# Replacements in a nanobody against a Thermotogota anti-sigma factor antagonist

The target was an anti-sigma factor antagonist from Thermotogota.

Target sequence: MNDLKIQSKTEEKRVIVYISGDIDAYHSPKLKEEMDTFVNGELSDIALDLSDVPYIDSAGLGTLVSILRETRNAKKALKLVGLRQNIKRIFEMTRLDKIFDVYDTLEESAVGNKRVGGSY

Starting nanobody (VHH): QVQLQESGGGLVQAGGSLRLSCAASGSIFNLIVMGWYRQAPGKQRELVAHSFPEWLTMYADSVKGRFTISRDNAKNTVYLQMNSLKPEDTAVYYCNAIDLGRGGRLSEYWGQGTQVTVSS

Folding the sequences together gives this model.
Amino acid sequence: MNDLKIQSKTEEKRVIVYISGDIDAYHSPKLKEEMDTFVNGELSDIALDLSDVPYIDSAGLGTLVSILRETRNAKKALKLVGLRQNIKRIFEMTRLDKIFDVYDTLEESAVGNKRVGGSY
Amino acid sequence: QVQLQESGGGLVQAGGSLRLSCAASGSIFNLIVMGWYRQAPGKQRELVAHSFPEWLTMYADSVKGRFTISRDNAKNTVYLQMNSLKPEDTAVYYCNAIDLGRGGRLSEYWGQGTQVTVSS
């Protein structure tokens, strides 16, 4: 099960993008291309559910950083949800957890959604 | 398996500049992060700058606008250009590198440190 699969669901004020499979050098071009459509889409809050991603390599990390830059340039929020422990450890050791908005659950990311992307 | 060799430290008057270098050698697979930390007497080691994939950089707030990190990928070398130095920049500066190996194995490396002393 290494093939990358991407599905999305629109909620009231955000798009949730479900990723399964490996985010590596082979799959990163497809991930970037698909994410460009969401970055250029209507909603300004993007939750990327990574709970079914068992593996990320350095090319995959670079692609996530590139996507983050594009979402910030578009004045949008990107939230990472459900990192598995092996991947969470990579983020912690590289300090990428200080750059990305990381949440354990979609519910938690929805609270941040209202604070980041919505009026109050 | 990876060795980090720092150079460029020394004594400088406030307002001056230094350029630190750190060369990585050995069994390198994929250096996803190269960067600099510093530790002043009586303080914990703190991040100064990281160079991430896709040319993303991260700086501590205290050095933004004064320090610039850069990489020479052909030489596996990272540089820290330090301008407008202040006495509070006095510390031992450590090179840090993270190699993400085949199969996702994460390895973190540290240099021996180089002393930077900024006199008032």

The site spanned helices and adjoining loops, chiefly target Asp57 to Arg69 and Ile90 to Ile99, where hydrophobic side chains lay beside charged ones. Numbering is sequential along each chain, rather than by an antibody scheme. All structures and outcomes were computed, not measured. Each step started from the best design so far, called the parent.

## Step 1: M58D and R105P

Swapped into the parent, M58D and R105P were predicted to impair binding. Met58 in CDR2 had rested against target Lys98 and Ile99, while Arg105 in CDR3 had no consistent contact. The variant could not be placed reliably, so neither replacement could be singled out. Both were dropped.

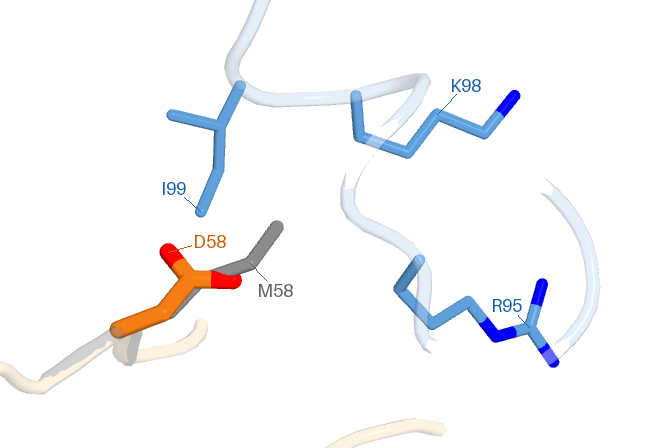
M58D overlaid on the parent's pose near target Arg95, Lys98 and Ile99, with the old side chain gray, the new one orange and target residues blue. Dashes in these pictures mark polar contacts in a single prediction; a bond that most other predictions lack is treated as absent in the text.

## Step 2: F52Y

The F52Y variant was expected to bind far more strongly than the parent. Phe52 in CDR2 had packed against target Leu96 and Ile99. Tyrosine kept both contacts, added packing against Thr94 and hydrogen-bonded to its backbone. Elsewhere, binder Ile32, Met58 and Leu100 gained contacts with target Leu61, Arg95 and Ile90, respectively. The added hydroxyl probably anchored a ring already suited to this hydrophobic patch. F52Y was carried forward.

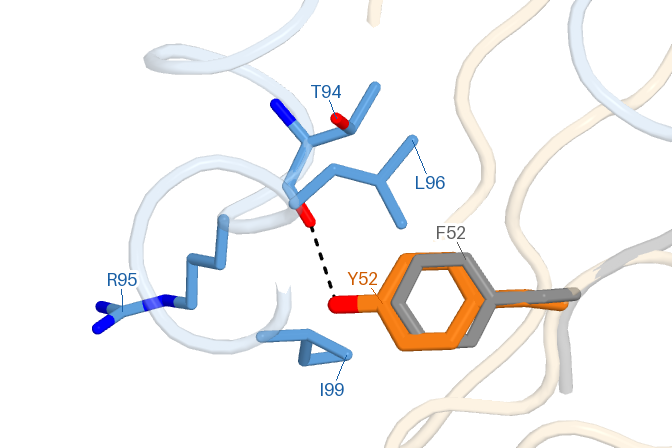
F52Y beside target Thr94, Arg95, Leu96 and Ile99.

## Step 3: P53Q

P53Q versus the parent: predicted weaker. Pro53 in CDR2 had grazed target Gly62 and Val65, and glutamine found no lasting partner. Binder Glu54 lost its contacts with those residues and its backbone hydrogen bond to target Arg69, although binder Trp55 picked up Gly62 and Val65. Proline may have held the loop in shape, and it stayed.

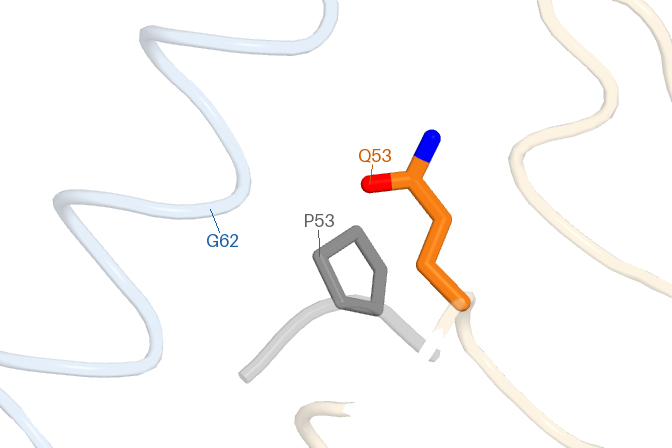
P53Q near target Gly62.

## Step 4: L100R

Introduced into the parent, L100R severely impaired predicted binding. Leu100 in CDR3 had lain against target Asp57 and Ile90, whereas the arginine variant had no dependable placement. Despite the nearby aspartate, a long, charged side chain probably suited Ile90 poorly. Leucine was retained.

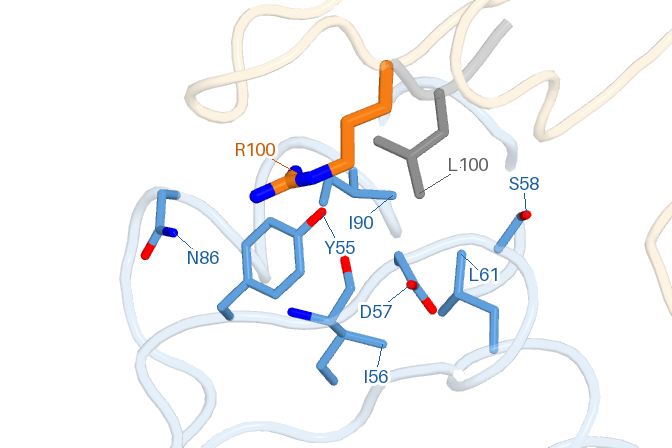
L100R among target residues including Asp57, Ser58, Leu61 and Ile90.

## Step 5: N30R

The N30R variant was expected to bind more weakly than the parent. Asn30 in CDR1 had only brushed target Ser58, and arginine packed against it. The closer contact did not explain the loss, though bulk or charge may have been unwelcome there. The parent was kept.

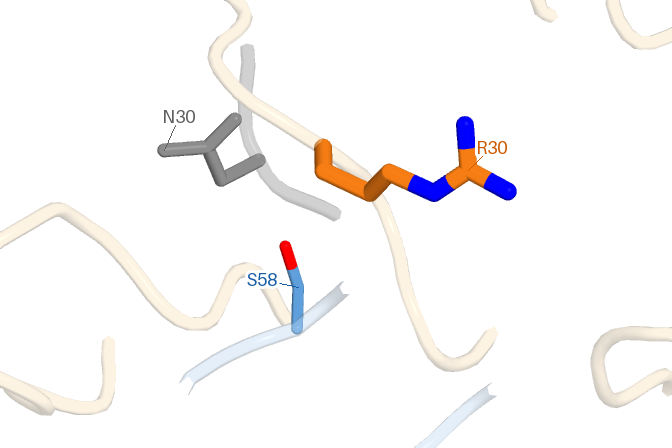
N30R beside target Ser58.

## Step 6: Y52W and E108F

Y52W with E108F versus the parent: predicted far weaker. Trp52 still hydrogen-bonded to the backbone of target Thr94, kept tyrosine's packing partners and added Arg95. In CDR3, Phe108 met target Met93 as glutamate had. Binder Glu54 lost target Gly62, but the contacts hardly accounted for so large a drop. Either larger side chain could have been responsible, and both were discarded.

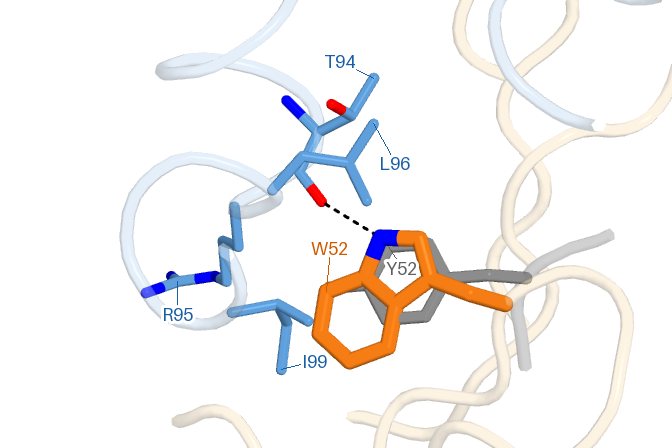
Y52W against target Thr94, Arg95, Leu96 and Ile99.

## Step 7: N30G

Placed in the parent, N30G boosted predicted binding. Glycine, like asparagine, made only marginal contact with target Ser58, so the contacts offered no explanation. Together with the arginine result, this suggested that CDR1 benefited from less bulk or more backbone freedom here. N30G joined F52Y in the parent.

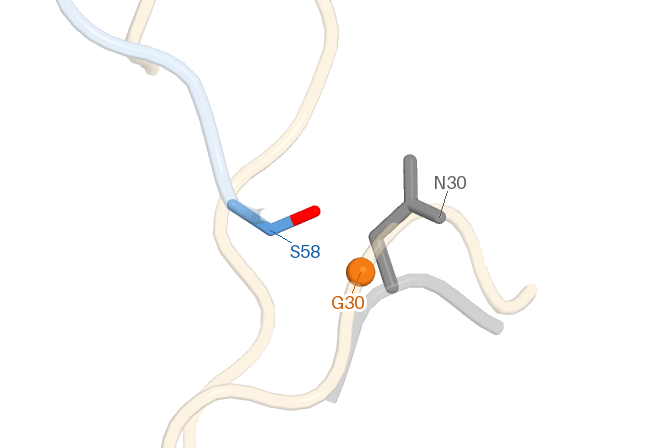
N30G next to target Ser58.

## Step 8: Y52F

The Y52F variant was expected to bind far more weakly than the parent. Phenylalanine kept target Leu96 and Ile99 and touched Arg95, but lost both the packing and the hydrogen bond at Thr94. Because this reversal removed only a hydroxyl, it supported that group as the source of the gain in step 2. Tyrosine stayed.

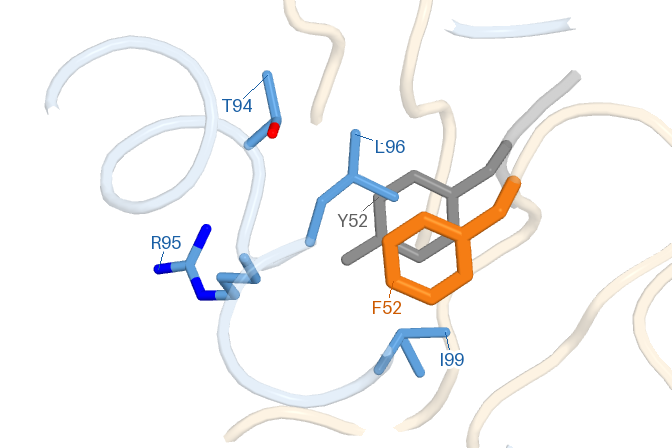
Y52F beside target Thr94, Arg95, Leu96 and Ile99.

## Step 9: E108D

E108D versus the parent: equivalent in predicted binding. In this parent Glu108 only skimmed target Met93, and aspartate did the same. Shortening a peripheral side chain while preserving its charge apparently mattered little. The replacement was not adopted.

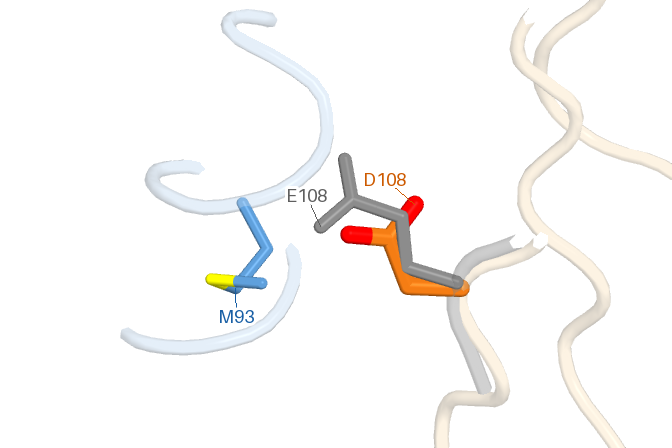
E108D near target Met93.

## Step 10: Y52T

Swapped into the parent, Y52T was predicted to impair binding greatly. Threonine scarcely reached target Thr94 and lost the hydrogen bond, along with Leu96 and Ile99. Neighboring contacts shifted too: binder Glu54 and Leu56 left target Val65, while binder Trp55 gained it. A hydroxyl seemed insufficient without a ring to position it and cover the patch. Tyrosine was kept.

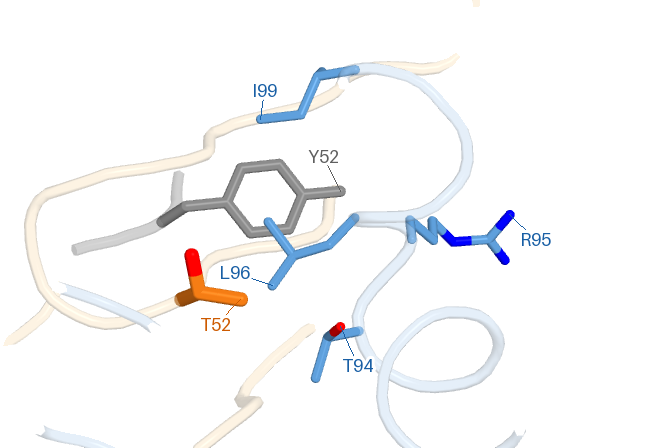
Y52T with target Thr94, Arg95, Leu96 and Ile99.

## Step 11: G103M

The G103M variant was expected to bind on par with the parent. Gly103 in CDR3 had lightly touched target Tyr55, and methionine did no more. Its extra hydrophobic surface apparently went unused, and the parent was unchanged.

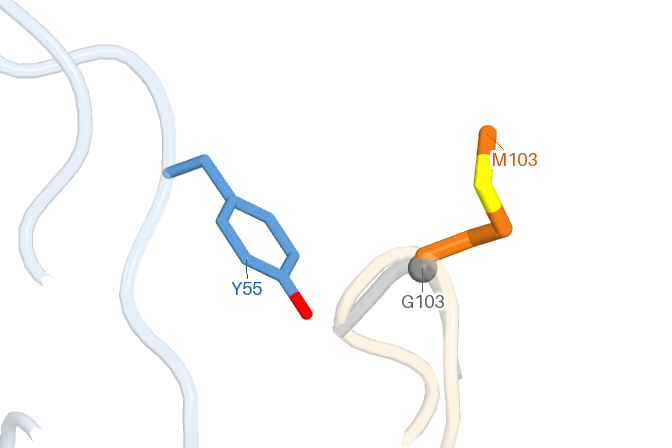
G103M near target Tyr55.

## Step 12: L56Y

L56Y versus the parent: computed to be weaker. Leu56 in CDR2 had contacted target Val65 and Ile99. Tyrosine kept both, reached Leu68 and hydrogen-bonded to Arg72, while binder Glu54 lost target Val65. Accommodating the ring may have cost more than the added contacts returned. Leucine remained.

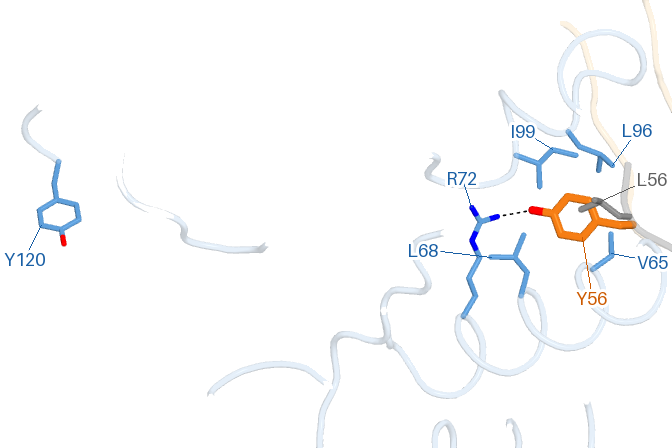
L56Y among target residues including Val65, Leu68, Arg72 and Ile99.

## Step 13: G103Y

Introduced into the parent, G103Y did not appreciably alter predicted binding. Aromatic rings can stack, but the new tyrosine had only glancing contact with target Tyr55, as glycine and methionine had. It was not carried forward.

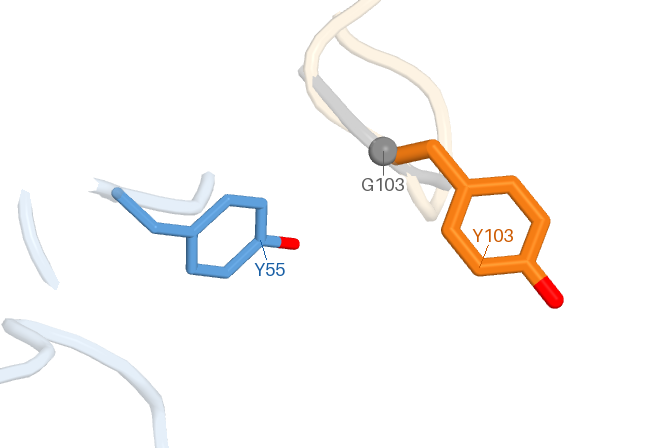
G103Y beside target Tyr55.

## Step 14: L106I

The L106I variant was expected to bind about as well as the parent. Both isomers at this CDR3 position packed against target Ile90 and Met93, suggesting that the hydrophobic patch tolerated either branching pattern. Binder Pro53 gained contact with target Gly62 without evident benefit. Leucine was retained.

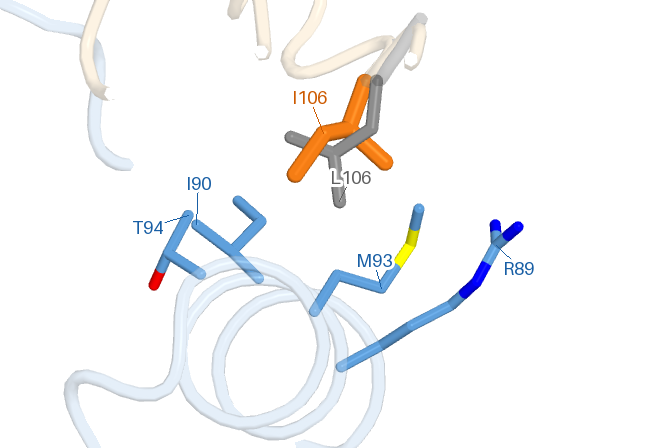
L106I with target Arg89, Ile90, Met93 and Thr94.

## Step 15: M58E and E108T

M58E with E108T versus the parent: predicted stronger. Met58 had packed against target Arg95 and Ile99; glutamate instead formed a salt bridge with Arg95, which lost its hydrogen bond to binder framework Tyr37. Near the target's C-terminus, binder Leu56 gained Gly118, and binder Thr57 formed hydrogen bonds with the backbone of Ser119. Thr108, like the glutamate before it, only grazed target Met93.

The charge pairing made M58E the likelier contributor, but no variant isolated it. Aspartate in step 1 had offered the same charge with less reach, though the accompanying R105P confounded that comparison. M58E and E108T were both carried forward.

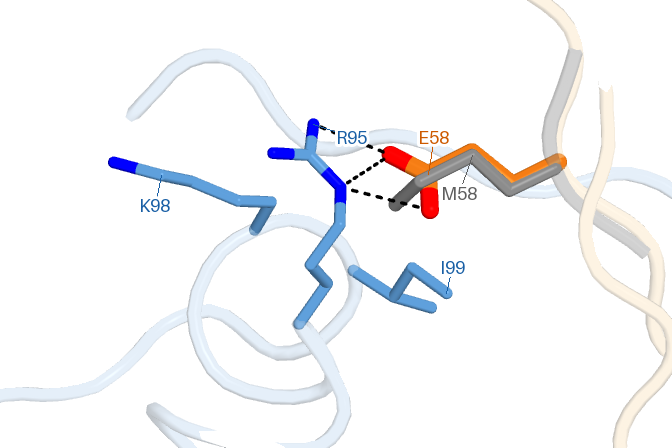
M58E near target Arg95, Lys98 and Ile99.

## Step 16: Y52F

Swapped into this parent, Y52F again sharply impaired predicted binding. The ring lay against target Arg95, Leu96 and Ile99 but lost its hold on Thr94. Binder Leu56 also left target Gly118 and Tyr120, and binder Thr57 lost its backbone-to-backbone hydrogen bond with target Ser119. The hydroxyl probably helped seat the wider CDR2 loop, and tyrosine was kept.

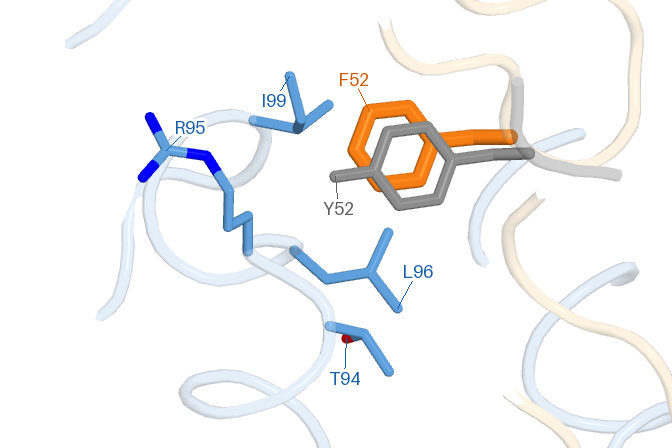
Y52F against target Thr94, Arg95, Leu96 and Ile99.

## The resulting design

The best design came from step 15 and carried N30G, F52Y, M58E and E108T. It was predicted to bind far more strongly than the starting nanobody, through a confidently modelled interface.

Final sequence: QVQLQESGGGLVQAGGSLRLSCAASGSIFGLIVMGWYRQAPGKQRELVAHSYPEWLTEYADSVKGRFTISRDNAKNTVYLQMNSLKPEDTAVYYCNAIDLGRGGRLSTYWGQGTQVTVSS

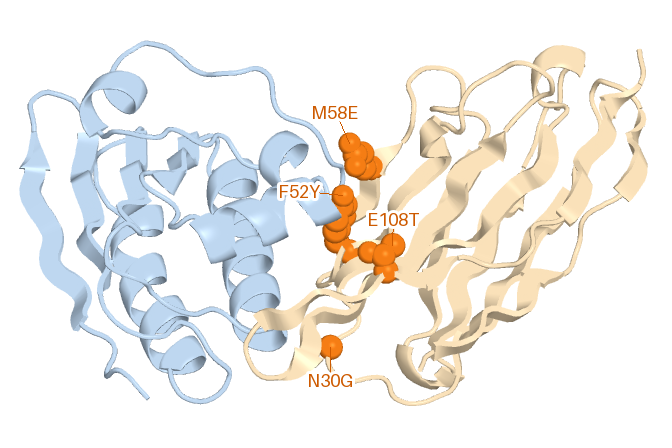
The whole final complex, with the target pale blue, the binder pale orange and the side chains that differ from the start as orange spheres.

## What the predictions favored

Above all, the predictions favored tyrosine at binder position 52, with its ring against target Leu96 and Ile99 and a hydrogen bond to the backbone of Thr94. Around it in CDR2, they preferred proline at 53, leucine at 56 and, when paired with Thr108, glutamate at 58 opposite target Arg95. Binder Glu54 and Thr57 added hydrogen bonds to target Arg69 and Ser119, respectively.

Aliphatic side chains carried much of the remaining interface. Binder Leu100 and either leucine or isoleucine at 106 covered target Ile90, while binder Ile32, Val33 and Ile98, which were never varied, surrounded target Thr94. Glycine was preferred at binder position 30, and the single replacements at 103 and 108 made little difference.

The predictions argued against removing the hydroxyl or ring of binder Tyr52, and against arginine at 30 or 100, glutamine at 53 and tyrosine at 56. M58D with R105P and Y52W with E108F were disfavored as pairs. Larger side chains that added contacts did not by themselves improve predicted binding.